Researcher: A phenylalanine sits among the helices of this site, with aliphatic and polar side chains around it. The target is a Bacillales protein annotated as a branched-chain amino acid ABC transporter substrate-binding protein.

Target: MTVLEVDQIDGMGKSQDGRQLLFMISDHLDWEQEGEHLLVLQEKINAYLSFIESEQYADHYPDEPFHEFVIEIHFLHAPSGKCEEFLSVVGEQLQPFHISIAVGE

Starting nanobody, numbered sequentially: QVQLVESGGGLVQAGGSLRLSCAASGRTFSNYITGWFRQAPGKEREFVAAIDSFIDATYYADSVKGRFTISRDNAKNTVYLQMNSLKPEDTAVYYCAAVDRAILRPKEPENYDYWGQGTQVTVSS

How do they meet?

Modeller: Both the structures and the binding changes come from prediction, with nothing measured. In the nanobody's CDR2, Phe54 and Ile55 flank that phenylalanine, the target's Phe86, while Ala57 and Tyr59 rest on target Leu39. In CDR3, Leu104 nestles among target Ile45, Asn46, Val90 and Leu94, and Arg105 pairs with target Glu53.

Researcher: With that nanobody as the reference, what about mutating its leucine 104 to proline and arginine 105 to lysine?

Modeller: This is expected to reduce affinity sharply. No reliable pose emerges. Leu104's backbone hydrogen-bonds to target Asn46 and Gln93, and proline, lacking an amide hydrogen, may disrupt that.

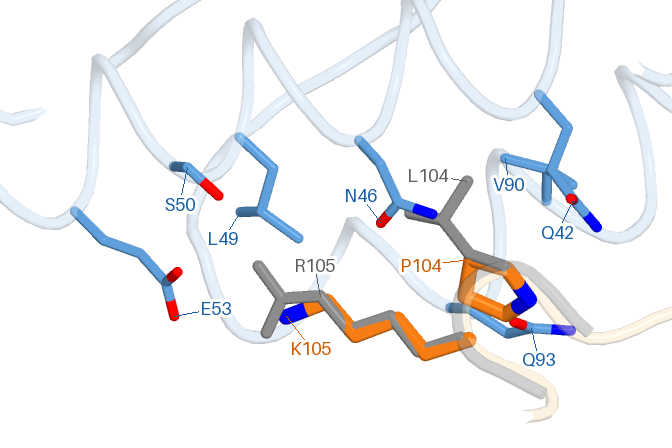
Leucine 104 to proline and arginine 105 to lysine, overlaid on the earlier pose near target Asn46 and Glu53, with old side chains gray, new ones orange and target residues blue. Only one of the repeated predictions is pictured each time, with dashes for its possible hydrogen bonds; a bond that most other predictions lack is treated as absent in the text.

Researcher: Isoleucine 103 to serine, with leucine 104 to glutamine?

Modeller: Expected affinity falls steeply, and the binder has no dependable placement. Ile103 bonds to target Gln42 through its backbone, which serine retains, but polar glutamine probably suits Leu104's largely hydrophobic surroundings poorly.

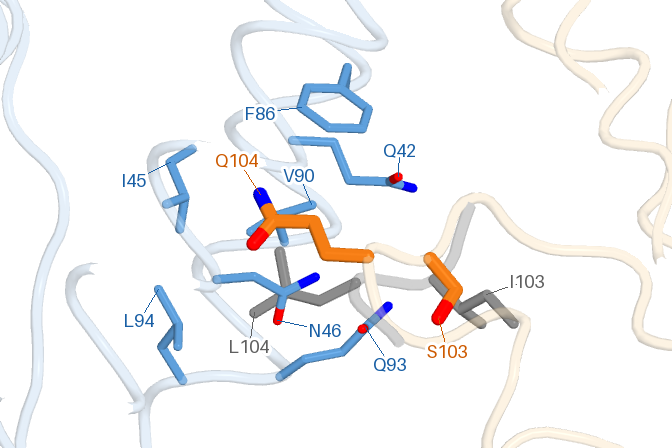
Both mutations, at 103 and 104, overlaid on the earlier pose near target Gln42, Ile45 and Val90.

Researcher: Aspartate 52 to threonine, phenylalanine 54 to asparagine, arginine 101 to serine and alanine 102 to serine?

Modeller: Together they should greatly reduce affinity. The pose is unresolved. Asp52 and Arg101 only graze the target, so I suspect losing Phe54's ring against target Glu85 and Phe86, or adding polarity beside target Val89.

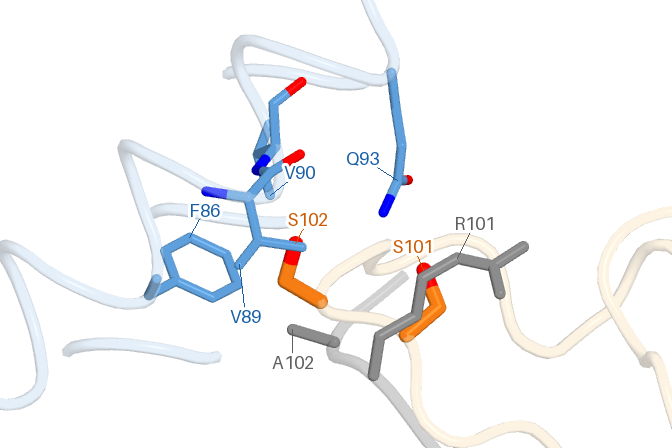
Serines at 101 and 102, overlaid on the earlier pose near target Val89 and Gln93.

Researcher: Phenylalanine 54 to tyrosine, alanine 57 to valine, arginine 101 to tyrosine and arginine 105 to lysine?

Modeller: A large loss of affinity is expected, with no trustworthy pose. Valine might crowd target Leu39, and lysine might reach target Glu53 less well, but the causes are inseparable.

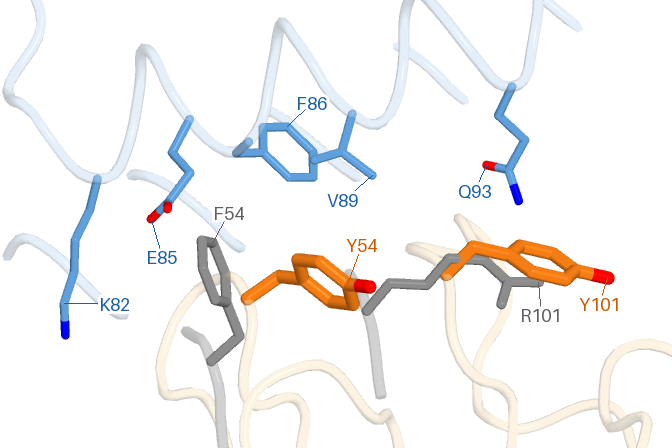
Tyrosines at 54 and 101 near target Glu85, Phe86 and Val89.

Researcher: Arginine 101 to lysine and alanine 102 to proline?

Modeller: This pair is expected to enhance affinity and becomes the reference. Lys101 lies against target Val89, which arginine only brushed. Pro102 keeps alanine's Val89 contact and backbone bond to target Gln93, and also reaches Phe86. Its ring may add nonpolar coverage and stiffen the loop, though either mutation could be responsible.

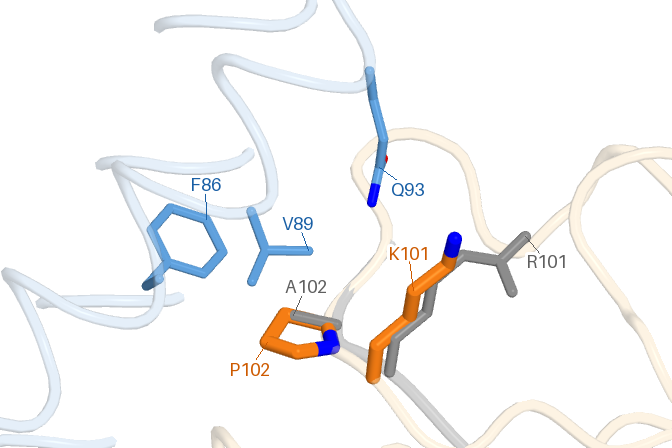
Arginine 101 to lysine and alanine 102 to proline beside target Phe86, Val89 and Gln93.

Researcher: Isoleucine 55 to aspartate, leucine 104 to aspartate, arginine 105 to lysine and proline 106 to asparagine?

Modeller: Predicted affinity drops heavily, and no convincing complex forms. Ile55 covers target Leu38 and Leu39, and Leu104 is similarly enclosed, so burying carboxylates there is probably costly.

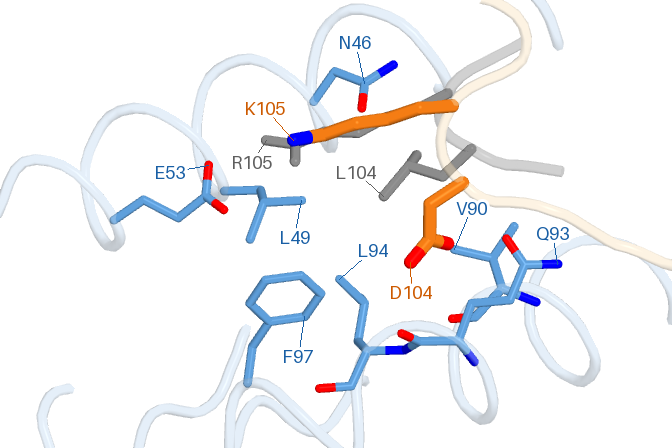
Aspartate 104 and lysine 105, overlaid on the earlier pose near target Val90, Leu94 and Glu53.

Researcher: Aspartate 52 to serine and tyrosine 59 to leucine?

Modeller: Expect much lower affinity. The placement is uncertain, but Tyr59 both leans on target Leu39 and hydrogen-bonds to Gln42, and leucine's side chain cannot make that bond.

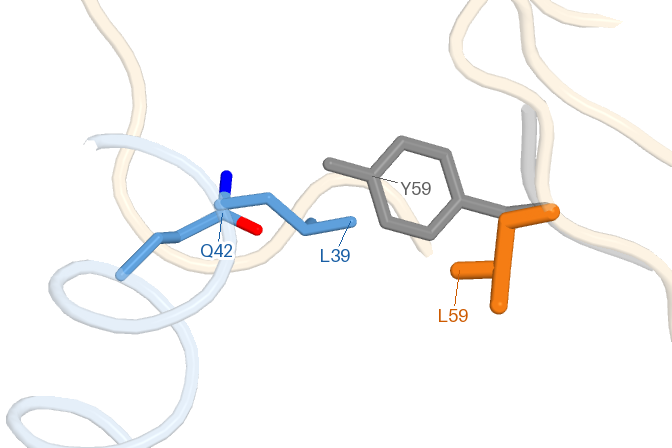
Tyrosine 59 to leucine, overlaid on the earlier pose near target Leu39 and Gln42.

Researcher: Arginine 105 to lysine with proline 106 to leucine?

Modeller: The prediction is strongly reduced affinity, without a settled pose. Lysine keeps the charge but lacks arginine's broad guanidinium for pairing with target Glu53. Pro106 scarcely meets the target, yet may shape the loop.

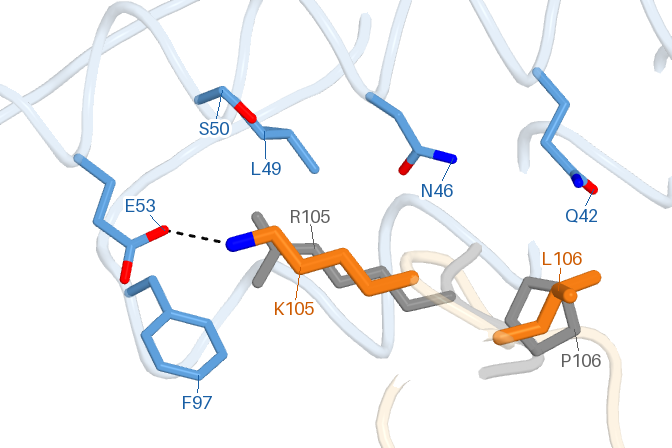
Lysine 105 and leucine 106 near target Gln42, Leu49 and Glu53.

Researcher: Isoleucine 33 to valine and asparagine 111 to serine?

Modeller: These are expected to enhance affinity, so both join the reference. Neither position, in CDR1 and CDR3 respectively, touches the target consistently before or after, leaving the gain unexplained.

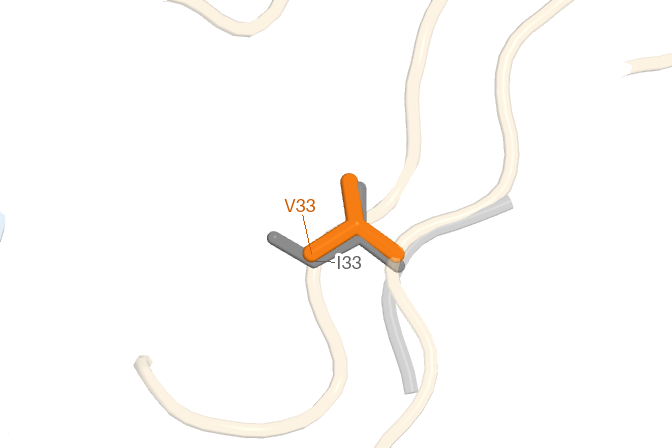
Isoleucine 33 to valine, with no target residue close enough to draw.

Researcher: Phenylalanine 29 to serine, tyrosine 32 to lysine, serine 53 to threonine and glutamate 108 to serine?

Modeller: Enhanced affinity is expected, and the reference takes all four. Old and new residues alike lack stable target contacts, so any effect is presumably indirect.

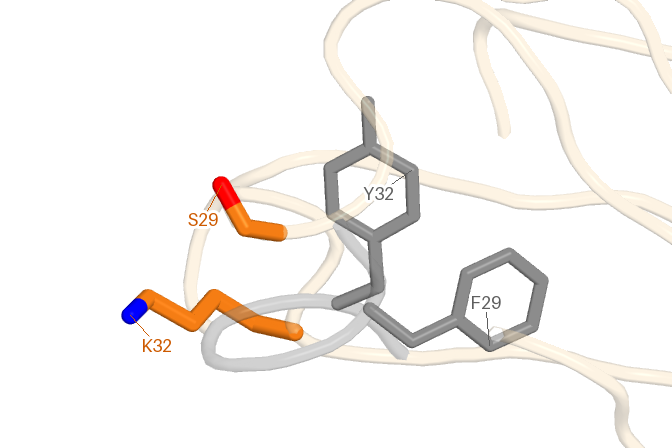
Phenylalanine 29 to serine and tyrosine 32 to lysine, with the old binder overlaid on the new pose and no target residue nearby.

Researcher: Phenylalanine 54 to aspartate and leucine 104 to isoleucine?

Modeller: That should reduce affinity substantially. Asp54 keeps the backbone bond to target Lys82 but loses the ring's packing and brings negative charge near Glu85, a likely repulsion. Binder Ile55 also leaves Phe86. Ile104 holds both backbone bonds while trading target Leu94 for Gln42.

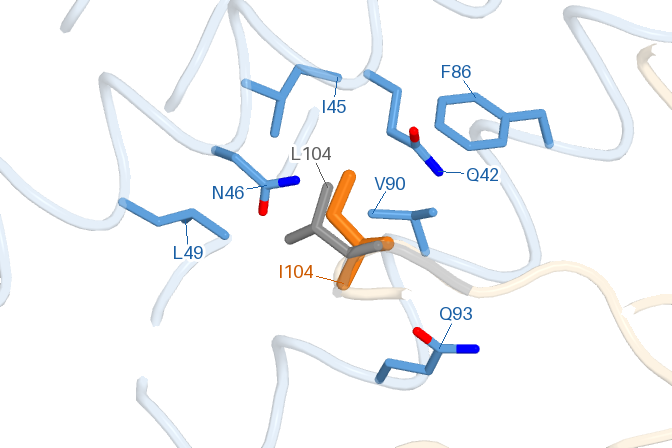
Leucine 104 to isoleucine among target Gln42, Ile45, Asn46 and Val90.

Researcher: Phenylalanine 54 to tryptophan, isoleucine 55 to phenylalanine, tyrosine 59 to glutamate and proline 106 to glutamine?

Modeller: Affinity is expected to plunge, and no firm pose remains. Larger rings may crowd target Phe86, while glutamate would replace an aromatic contact on Leu39 with charge.

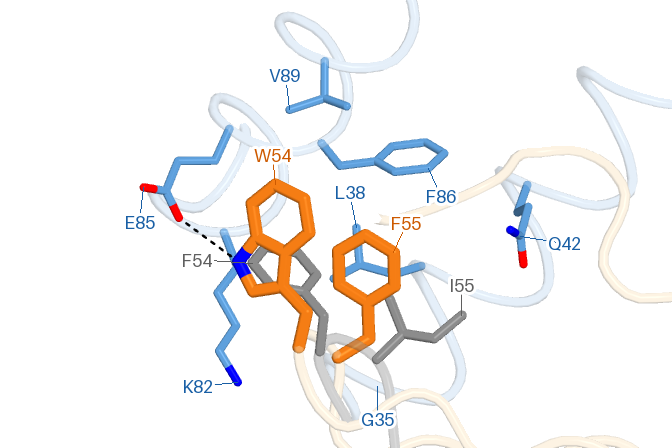
Tryptophan 54 and phenylalanine 55 near target Leu38, Glu85 and Phe86.

Researcher: Tyrosine 59 to lysine and arginine 105 to tyrosine?

Modeller: A major reduction in affinity is predicted. Lys59 gains a salt bridge to target Glu43 but abandons Leu39 and Gln42. Tyr105 touches target Asn46 and Leu49 without pairing with Glu53. Binder Lys101 loses Val89, and Leu104 loses its Asn46 packing and Gln93 bond, so the new salt bridge apparently cannot compensate.

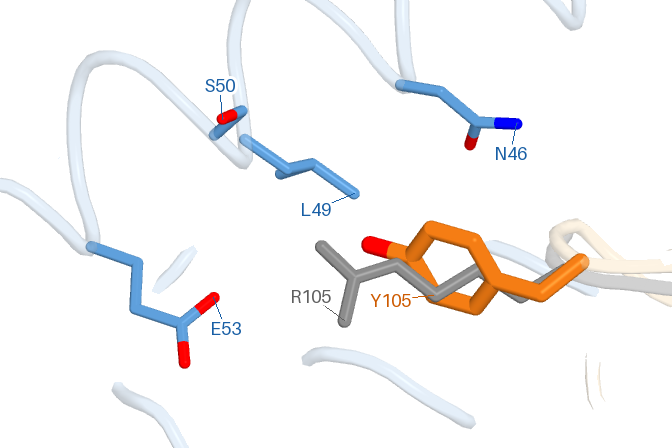
Arginine 105 to tyrosine beside target Asn46, Leu49 and Glu53.

Researcher: Phenylalanine 54 to tryptophan, tyrosine 59 to arginine, leucine 104 to arginine and arginine 105 to leucine?

Modeller: This variant is expected to reduce affinity severely. Its pose is unreliable, plausibly because it puts charge in Leu104's hydrophobic niche and removes the charge facing target Glu53.

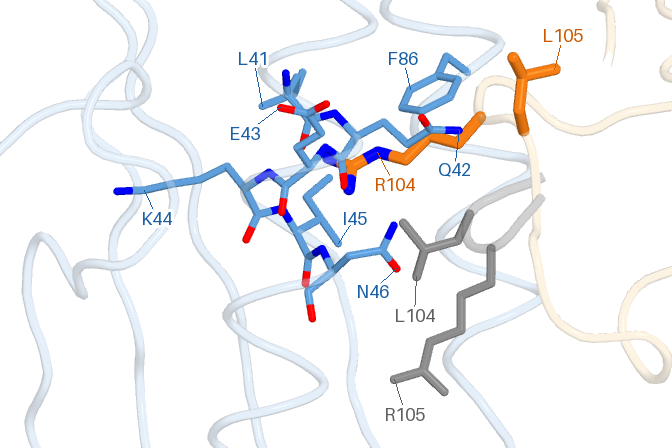
Arginine 104 and leucine 105, overlaid on the earlier pose near target Gln42, Ile45 and Asn46.

Researcher: Tyrosine 59 to tryptophan and isoleucine 103 to methionine?

Modeller: Much weaker affinity is expected. Trp59 still covers target Leu39, but both positions lose their hydrogen bonds to Gln42, which Met103 merely skims. Since Ile103 bonds through its backbone, its side chain may help position the loop.

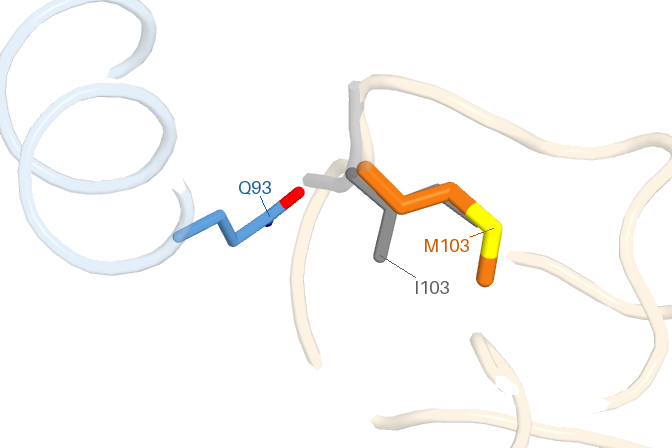
Isoleucine 103 to methionine near target Gln93.

Researcher: Tyrosine 59 to valine and leucine 104 to methionine?

Modeller: Predicted affinity declines sharply. Val59 retains target Leu39 without the Gln42 bond. Met104 picks up Gln42 but loses Leu94 and the Gln93 bond, while binder Lys101 leaves Val89 and Pro102 leaves Phe86. Hydrophobicity alone seems insufficient.

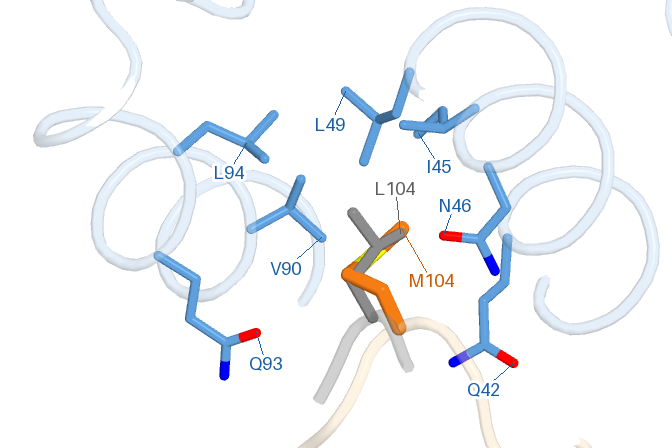
Leucine 104 to methionine among target Ile45, Val90, Gln93 and Leu94.

Researcher: Phenylalanine 54 to tryptophan and lysine 101 to glutamine?

Modeller: This is expected to reduce affinity, though less drastically. Gln101 preserves the target Val89 contact. Trp54 keeps Lys82 and Glu85 but misses Phe86, suggesting the bigger ring fits less well, although the lost lysine charge could contribute.

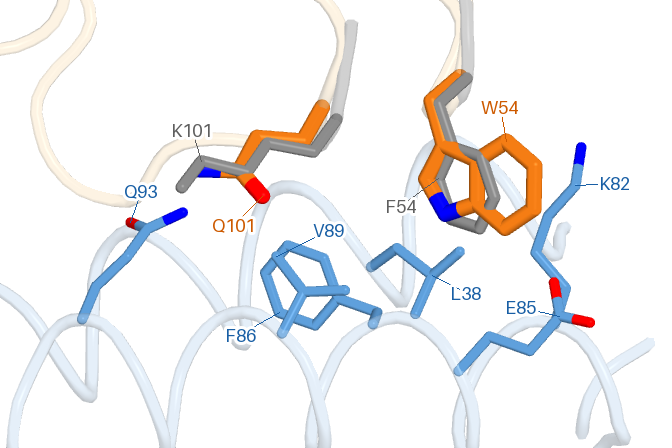
Tryptophan 54 and glutamine 101 near target Lys82, Glu85, Phe86 and Val89.

Researcher: Isoleucine 55 to tyrosine and arginine 105 to histidine?

Modeller: A steep fall in affinity is predicted, with no credible pose. Tyrosine may be too bulky between target Leu38, Leu39 and Phe86, and short, mostly neutral histidine is a poor partner for Glu53.

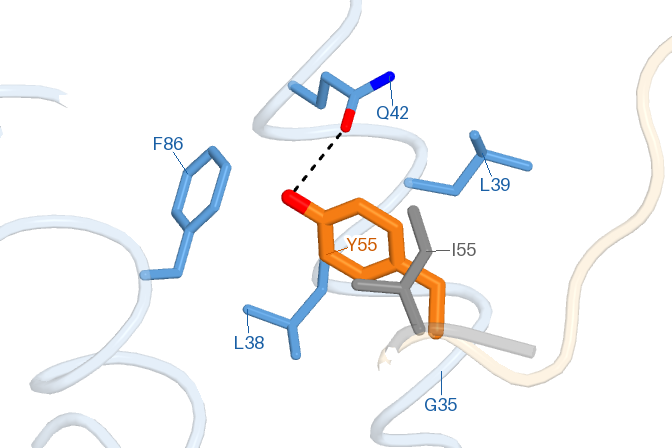
Isoleucine 55 to tyrosine near target Leu38, Leu39 and Phe86.

Researcher: Tyrosine 59 to tryptophan, lysine 101 to methionine, isoleucine 103 to asparagine and arginine 105 to leucine?

Modeller: These should reduce affinity greatly. The binder finds no definite position. Leucine cannot form the salt bridge to target Glu53, and both bonds to Gln42 may suffer.

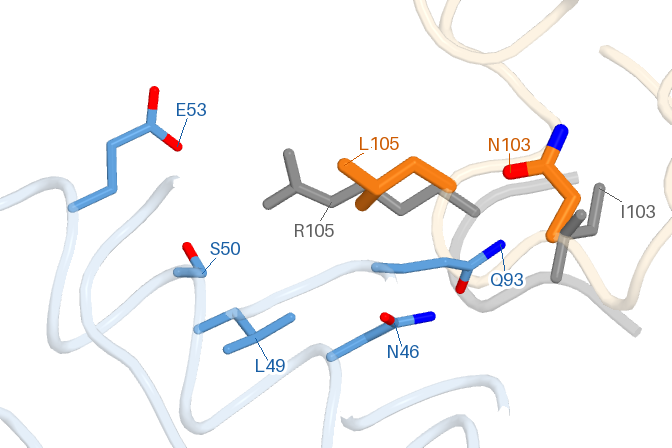
Asparagine 103 and leucine 105 near target Asn46, Glu53 and Gln93.

Researcher: Which design comes out best overall?

Modeller: The reference carrying Ser29, Lys32, Val33, Thr53, Lys101, Pro102, Ser108 and Ser111. Its predicted affinity is far above the starting design's, with moderate confidence in the interface.

Final nanobody: QVQLVESGGGLVQAGGSLRLSCAASGRTSSNKVTGWFRQAPGKEREFVAAIDTFIDATYYADSVKGRFTISRDNAKNTVYLQMNSLKPEDTAVYYCAAVDKPILRPKSPESYDYWGQGTQVTVSS

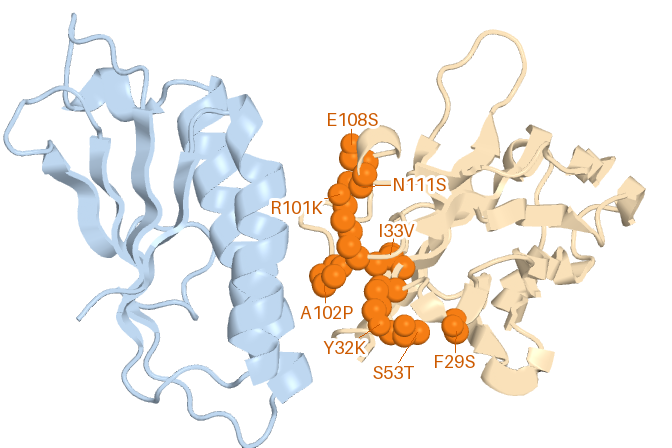
The final complex, with the target pale blue, the binder pale orange and mutated side chains as orange spheres.

Researcher: What does this target want from a binder?

Modeller: The predictions favor leucine at binder position 104, against target Ile45, Val90 and Leu94, with CDR3's backbone bonded to Gln42, Asn46 and Gln93. They favor arginine at 105 for Glu53, isoleucine at 103, and Lys101 with Pro102 over Val89 and Phe86. In CDR2, they favor phenylalanine at 54 and isoleucine at 55 around Phe86, and tyrosine at 59 to engage both Leu39 and Gln42. They disfavor charge on the hydrophobic patches, acid beside Glu85, bulkier rings in CDR2 and losing the Gln42 bonds. Every variant combines mutations, so these individual preferences remain inferences.